An arginine sits among the oily side chains of a long helix on our target, a resolvase/invertase-type recombinase catalytic domain-containing protein from Pseudomonadota. A 91-residue minibinder is modelled lying against that helix.

Target: MARIGYARVSTCEQTLDLQTDALKAANCDRIFTDKGISAIAKSRPGFKKALSSLRHGDSLVLWKMDRAFRSLRHALDILDHFERDGIDFMVLTEGIDTTTPMGRCFFQIRNAFGELERNLISERTVAGLAAARKRGVKLGRPCALTPKQILDARRRKSAGEDMSVIAEHHRVNVRTLYRAVNGC

Starting binder: ELSPAEFKRKTLKFLKKARKLLIDSVPTVEKDEELVEREFKKFEKEFFESFPDAGPQQRAMLKIFWALFERIRRRFRRALRREFRRLRRRQ

Computed backbone of the complex, before any changes:
């Protein structure tokens, strides 16, 4: 399993030496660089070479997220590819390492977000939600509290009673009470 | 600092709330964009405040998950707008 490092500076940023020294200390097998190139540049030959060098089981190693990615959105697009290809990543200053138990949780949670995205954006789901909205059907949770209970909860809150105590009184969880009091 | 299991459990619980908020926003999304933005801002604050014991790695991961949620929100809104236009054209 190889560690592929990537470093980038613009003319207005830290020297490349600080990044490459950190990447060497992280035992990168190869280090690719882009000097005098902005993160938003269309052409980043060092980054392209780093990505093309990654194989299943390899890791991309960065000093900081903003050295490689134009934005968190750009990072997400690359990480989608990494998940499919069995590629890990490390970000030294943030302490992210997807090869550890905490890092494996990162991918597990990310997979759950991916499932939500696919299910929510499916043609059938979107059509059903749009149709229900057009007919005036109110989607989402019903209010768990009656109007009378909401008034009591607001009165108790203004009197200084703890939200958890009020929630227990009405036999709802604290989050349900909070939303009912502030939104209904 | 949370254990891996605790961090996963809390974050997945948040994801269920996030799904519900997206669905609950559908009746309002084209009628009162400012209200929708306020509700998602409140949700963002709630998300990060739910992890007071998070270490630096965990906080970096939470920022990535929030960015991922924002991507889902944008794609969902775009898909809804396409379907709303399609329904209007058929009238």
């Amino acid at each position: 399993m190889a560690r592929i490092g990537y470093a980038r500076v613009s003319t207005c940023e830290q020297t490349l030496d600080l990044q490459t020294d950190a990447l060497k200390a992280a035992n990168c097998d190869r280090i690719f660089t882009d000097k005098g190139i902005s993160a938003i540049a269309k052409s980043r030959p060092g980054f392209k070479k780093a990505l093309s060098s990654l194989r299943h089981g390899d890791s991309l190693v960065l000093w900081k997220m903003d050295r490689a990615f134009r934005s968190l959105r750009h990072a997400l697009d690359i990480l989608d590819h990494f998940e499919r290809d069995g590629i890990d990543f490390m970000v030294l200053t943030e302490g992210i390492d997807t090869t550890t138990p905490m890092g494996r949780c990162f991918f597990q949670i990310r997979n759950a977000f991916g499932e939500l995205e696919r299910n929510l954006i499916s043609e059938r789901t979107v059509a059903g939600l749009a149709a229900a909205r057009k007919r005036g059907v109110k989607l989402g949770r019903p209010c768990a509290l009656t109007p009378k209970q909401i008034l009591d909860a607001r009165r108790r809150k203004s009197a200084g009673e703890d939200m958890s105590v009020i929630a227990e009184h009405h036999r709802v969880n604290v989050r349900t009470l909070y939303r009912a009091v502030n939104g209904c | 600092e949370l254990s891996p299991a605790e961090f996963k459990r809390k974050t997945l619980k948040f994801l269920k709330k996030a799904r519900k908020l997206l669905i609950d926003s559908v009746p309002t999304v084209e009628k009162d964009e400012e209200l929708v933005e306020r509700e998602f801002k409140k949700f963002e604050k709630e998300f990060f405040e739910s992890f007071p014991d998070a270490g630096p790695q965990q906080r970096a991961m939470l920022k990535i998950f929030w960015a991922l949620f924002e991507r889902i929100r944008r794609r969902f809104r775009r898909a809804l707008r396409r379907e709303f236009r399609r329904l209007r054209r058929r009238q």

Every structure and every effect on binding here is a computational judgment, and none is a measurement. Each candidate is compared with the parent, the best design so far. Mutations are always in the binder, and the residues they contact are the target's.

Q: Binder Phe7, on helix 1, rests on Met102 and Ile109, while Phe76, on helix 3, covers Leu120 and Leu129. Which way does predicted affinity move with F7Q and F76A?

A: Sharply downward. The binder can no longer be placed with confidence. Stripping two hydrophobic contacts at once is the likely cause, though their shares can't be separated.

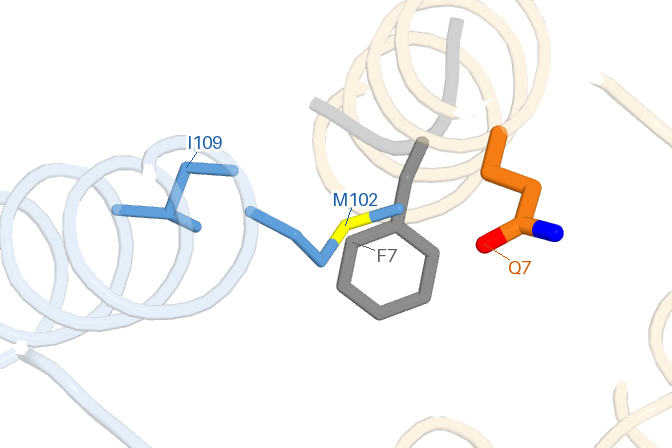
F7Q beside target Met102 and Ile109, with the old side chain gray, the new one orange and target residues blue. Here and below, any dashes link polar atoms that lie close in one sampled model; the text goes by what most predictions agree on, which may be fewer bonds.

Q: Binder Leu87 touches Ala130 and Lys134. Is a candidate with L87Y, plus F76W at the Leu120 and Leu129 contact, a stronger binder?

A: No, it is predicted to bind about as well, so the parent stays. Trp76 keeps both partners, and Tyr87 hydrogen-bonds to Lys134 but leaves Ala130.

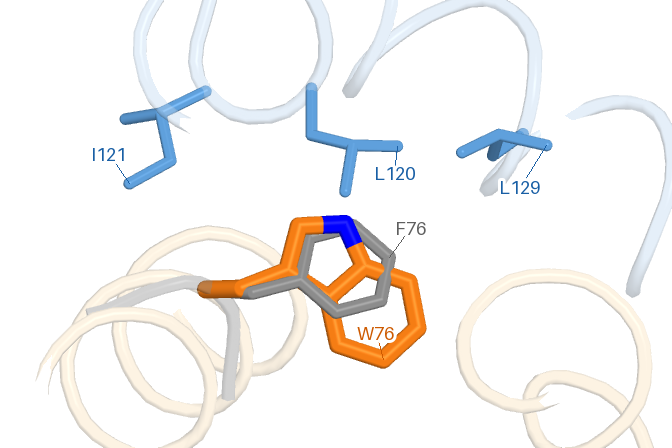
F76W with target Leu120, Ile121 and Leu129.

Q: Binder Lys17 has no lasting target contact. Is K17R, with F76M at that same pair of leucines, predicted to make the better binder?

A: No, a comparable one, and it is set aside. Arg17 finds no steady partner, and Met76 holds only Leu120. Position 76 seems to accept several large hydrophobic side chains.

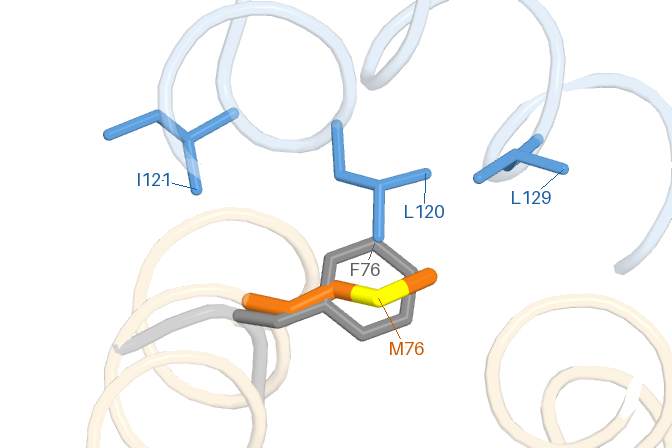
F76M with target Leu120, Ile121 and Leu129.

Q: Early in helix 3, binder Pro56 grazes Glu94. Its neighbor Gln57 lies against Gly95, Ile96 and Met102 and hydrogen-bonds to the Asp97 backbone. Do P56K and Q57E weaken binding?

A: No, they strengthen it in the prediction, and this candidate becomes the parent. Lys56 settles against Glu94 and hydrogen-bonds to the Thr93 backbone, while Glu57 keeps the old contacts. That suggests position 56 matters, but neither mutation is tested alone.

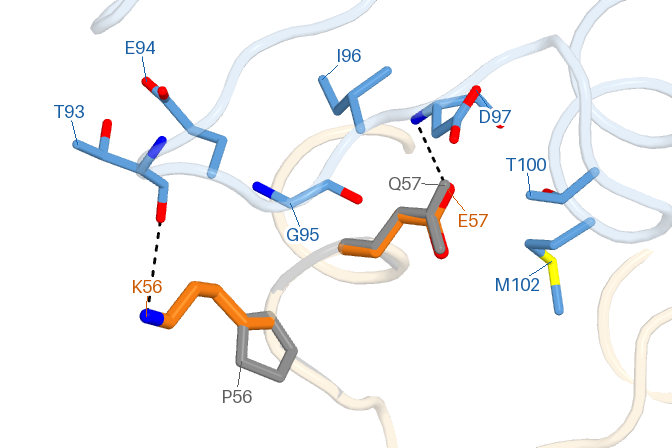
Q57E and P56K along target Thr93 to Asp97, with the old binder laid onto the new pose.

Q: Further along helix 3, binder Leu68 meets Leu76, Arg110 and Phe113, and binder Phe84 meets Ala130 and Arg133. What's the verdict on L68E with F84L?

A: Unfavorable: weaker predicted binding. Leu84 keeps its partners, but Glu68 sits near the target's Glu117, and binder Arg71 loses its salt bridge to Asp80. Repulsion between the two glutamates plausibly contributes.

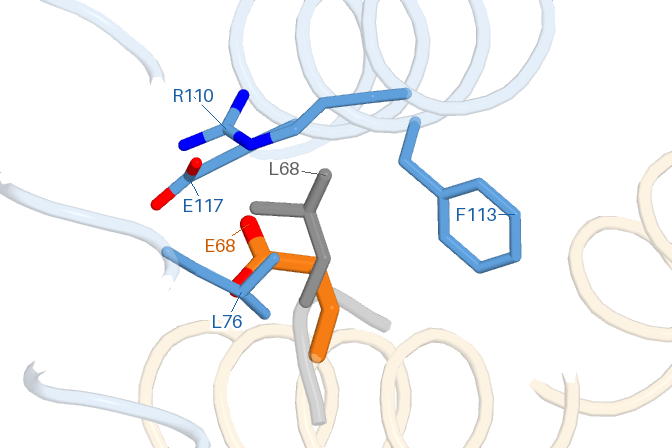
L68E among target Leu76, Arg110, Phe113 and Glu117.

Q: Binder Thr11, on helix 1, touches Ile109, and Ala60, on helix 3, tucks against Glu94 and Ile96. Are T11Y and A60W harmful or helpful?

A: Harmful, by the prediction. Tyr11 stays on Ile109, and Trp60 reaches target Met65, Phe89, Ile96 and Phe106. However, binder Lys8 and Leu12 lose Ile109, and binder Phe65 loses Phe106. The big rings may be crowding out existing contacts.

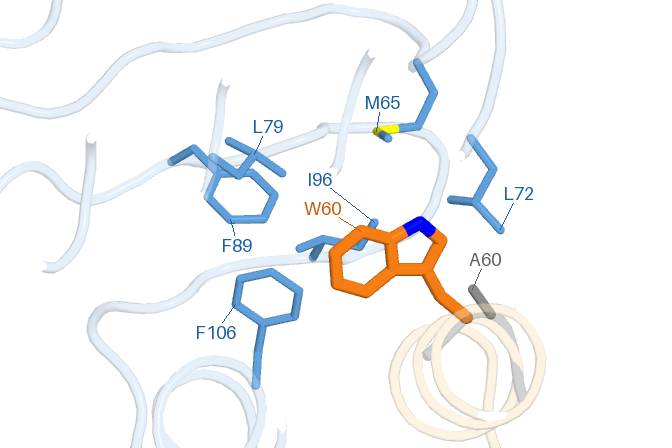
A60W near target Met65, Phe89, Ile96 and Phe106, with the old binder laid onto the new pose.

Q: Binder Glu57 contacts Gly95, Ile96, Asp97 and Met102, while Leu68 still faces Leu76, Arg110 and Phe113. Where does computed affinity go with E57Q and L68Q?

A: Upward, and both mutations carry forward. Gln57 keeps the Asp97 backbone bond but drops Met102. Gln68 retains leucine's partners and adds hydrogen bonds to the side chain and backbone of Arg110. A neutral amide probably suits this partly polar spot because it can bond without bringing a charge.

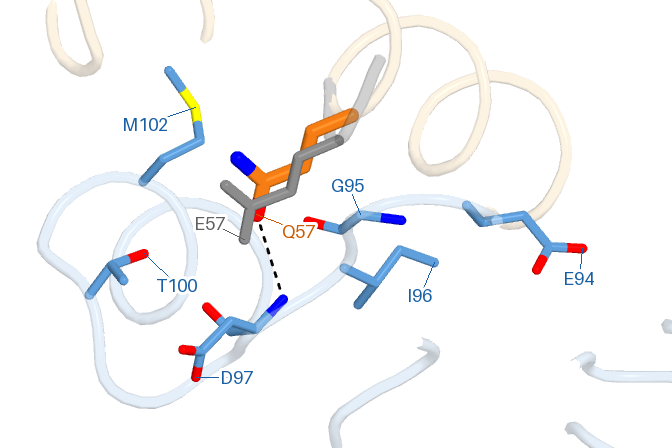
E57Q beside target Gly95, Ile96, Asp97 and Met102.

Q: Binder Lys56 now engages Thr93 and Glu94, and Gln68 bonds to Arg110. Is the candidate with K56P and Q68R predicted to be the better binder?

A: No, it is predicted to be far worse. Pro56 makes no steady contact, and its neighbor Gln57 loses the Asp97 bond. Arg68 still touches Phe113 but puts positive charge beside Arg110. Either change could be costly.

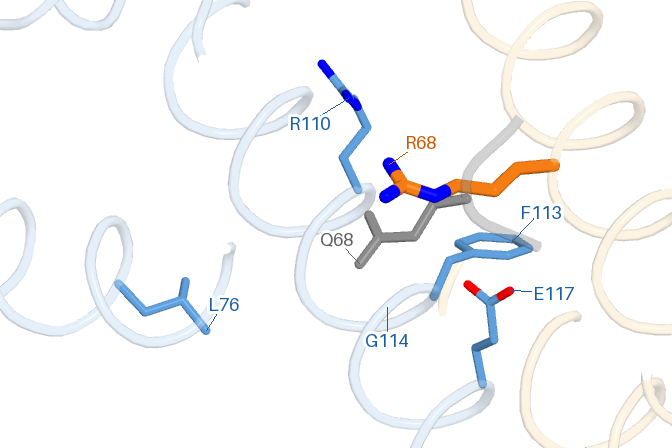
Q68R among target Leu76, Arg110, Phe113 and Glu117.

Q: Binder Thr28, ending helix 1, brushes Leu139, and Glu83, late in helix 3, lies across Val126, Ala127 and Ala130. Do T28A and E83Y weaken binding?

A: No, modelled binding looks unaffected, and the parent stands. Ala28 has no steady partner, and Tyr83 covers the same residues as glutamate, so the ring apparently adds little.

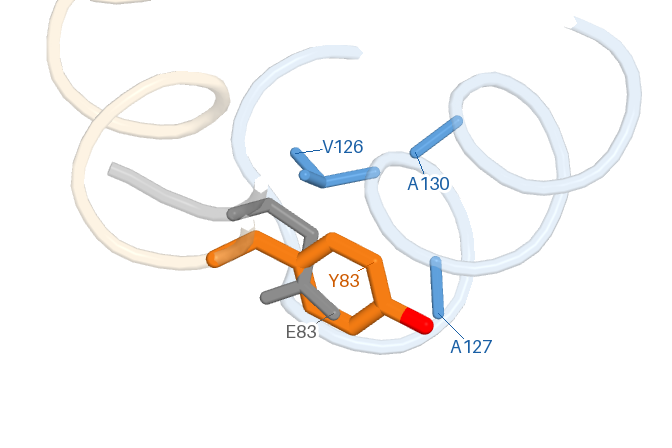
E83Y over target Val126, Ala127 and Ala130.

Q: Binder Arg71, midway along helix 3, touches Leu76 and forms salt bridges with Asp77, Asp80 and Glu117. What's the verdict on R71K together with F7W at the Met102 and Ile109 contact?

A: Very unfavorable: much weaker predicted binding. Trp7 keeps both partners, but Lys71 hardly reaches the acids. Arginine's broad charged tip can span carboxylates in a way lysine's cannot, which is a likely explanation, although the bulkier Trp7 may share the blame.

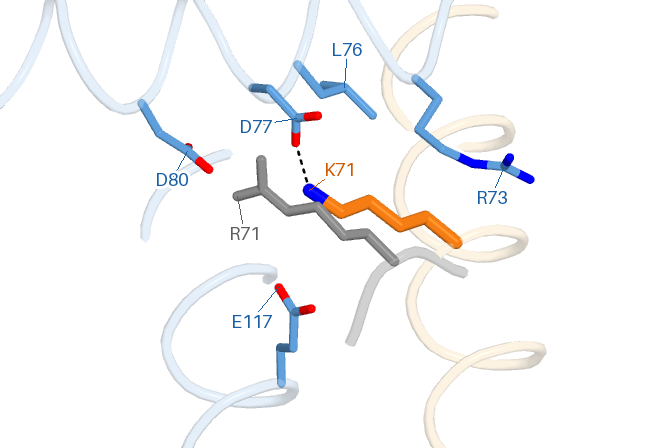
R71K facing target Asp77, Asp80 and Glu117.

Q: Binder Phe65, on helix 3, nestles among Phe106, Ile109, Arg110 and Phe113, while Lys56 holds Thr93 and Glu94. Are K56L and F65L harmful or helpful?

A: Helpful, as computed, and this is the new parent. Leu56 stays against Glu94 without the Thr93 bond, and Leu65 keeps all of phenylalanine's partners. The contacts don't explain the gain; leucine may simply fit more comfortably.

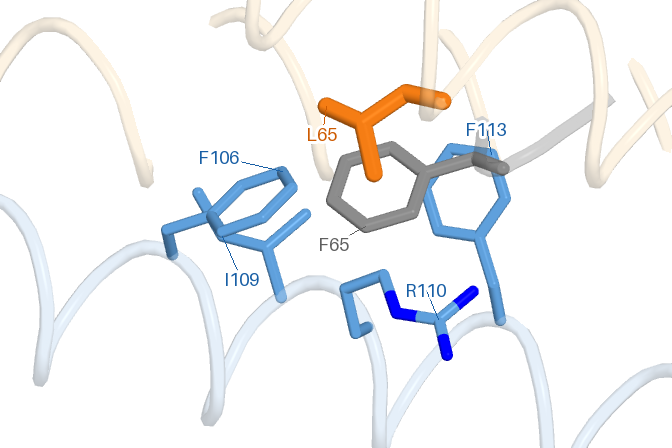
F65L among target Phe106, Ile109, Arg110 and Phe113.

Q: Binder Glu39, on helix 2, has no steady target contact. Which way does predicted affinity move with E39Q plus L65W in the pocket between Phe106 and Phe113?

A: Steeply downward. Gln39 remains unengaged, Trp65 keeps only Phe113, and binder Lys8 slips off Cys105 and Ile109. Tryptophan is probably too large for this pocket.

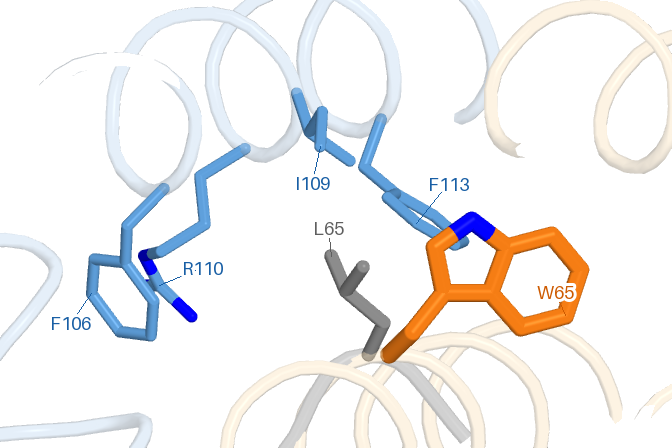
L65W among target Phe106, Ile109, Arg110 and Phe113.

Q: Binder Leu15, on helix 1, spans Ala112, Phe113 and Leu116, and Gln57 sits on the strand from Gly95 to Asp97. Do L15A and Q57Y make a stronger binder?

A: No, it is predicted to be weaker. Tyr57 keeps the backbone bond and adds contact with Asp97 and Met102, but Ala15 reaches only Phe113. The lost hydrophobic coverage seems to outweigh anything tyrosine adds.

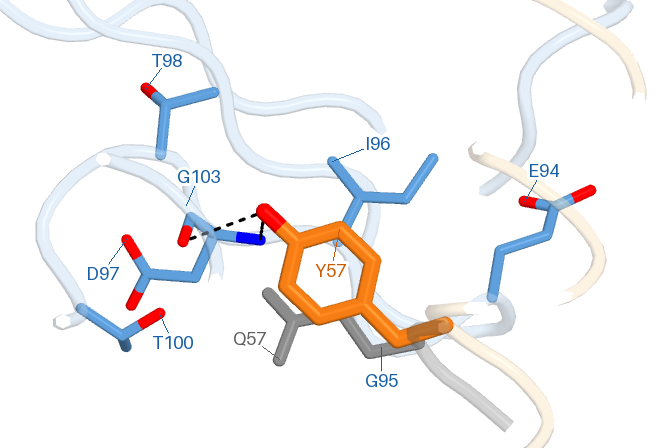
Q57Y beside target Gly95, Ile96 and Asp97.

Q: Binder Lys31, in a loop, sits near the similarly charged Arg133, and Leu35, on helix 2, has no steady partner. Are K31D and L35D predicted to give the better binder?

A: No, a comparable one, so neither is kept. Asp31 only skims Arg133, and Asp35 stays out of contact. This charge pairing may be too loose to matter.

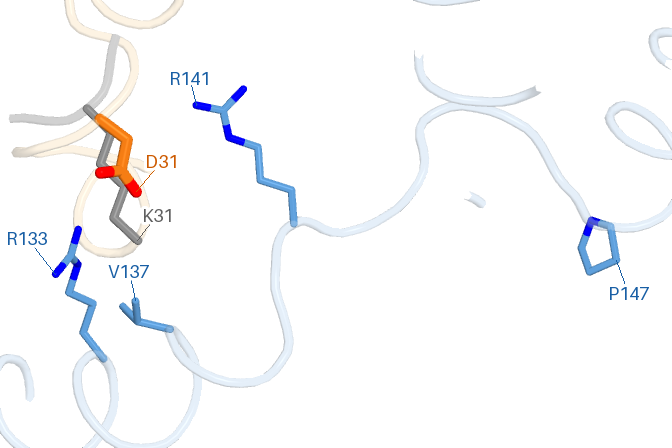
K31D with target Arg133, Val137 and Arg141.

Q: Binder Leu2, in the opening loop, grazes Met102, and Ala79, on helix 3, touches Val126. Do L2F and A79L weaken binding?

A: No, computed binding looks unchanged, and the parent remains. Phe2 still only grazes Met102. Leu79 adds Ile121, but binder Ile23 loses Leu120 and binder Ile72 loses Phe113, so gains and losses may cancel.

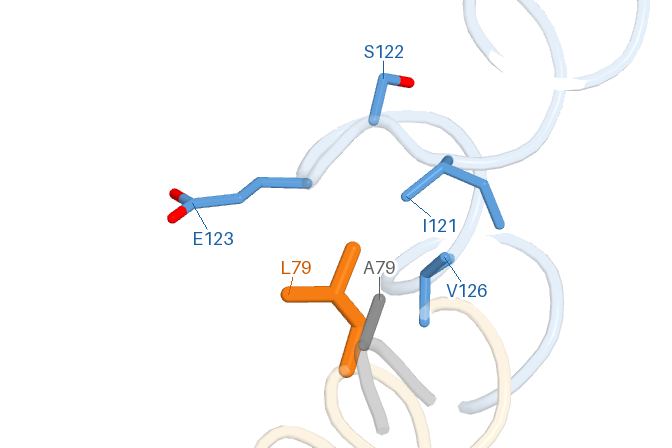
A79L near target Ile121 and Val126.

The best design overall is the candidate made with K56L and F65L. It differs from the start by P56L, F65L and L68Q, and is predicted to bind far better, with a confidently modelled interface.

Final binder: ELSPAEFKRKTLKFLKKARKLLIDSVPTVEKDEELVEREFKKFEKEFFESFPDAGLQQRAMLKILWAQFERIRRRFRRALRREFRRLRRRQ

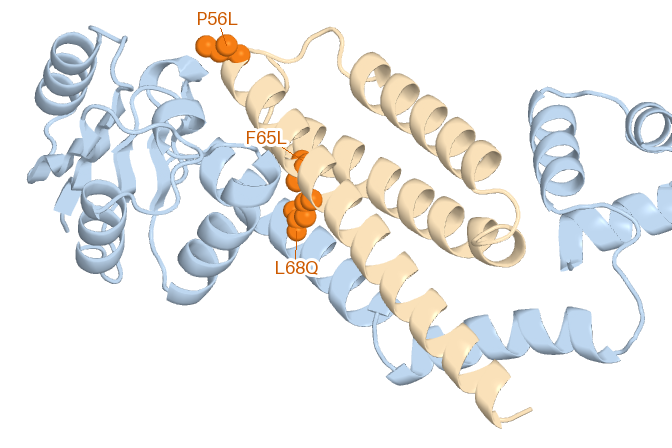
The final complex, with the target pale blue, the binder pale orange and side chains that differ from the start as orange spheres.

So what does this target want? The predictions favor a hydrophobic face built from binder helices 1 and 3, with polar groups at particular spots. Because mutations come in pairs, each preference is an inference. The favored face has Phe7 and Leu15 on the target's long helix, leucine at 65, and a large hydrophobic residue at 76. Beside it, the predictions favor neutral Gln68 bonding to target Arg110, and Arg71 bridging the target's acids. At the target's strand, they favor a side chain at 56 that reaches Glu94, with 57 keeping its bond to the Asp97 backbone.

They disfavor either charge at 68, tryptophan at 65 and lysine at 71, along with added bulk at 11 and 60 together and any heavy trimming of the hydrophobic anchors. The mutations tried at binder positions 2, 31, 79, 83 and 87 make little predicted difference.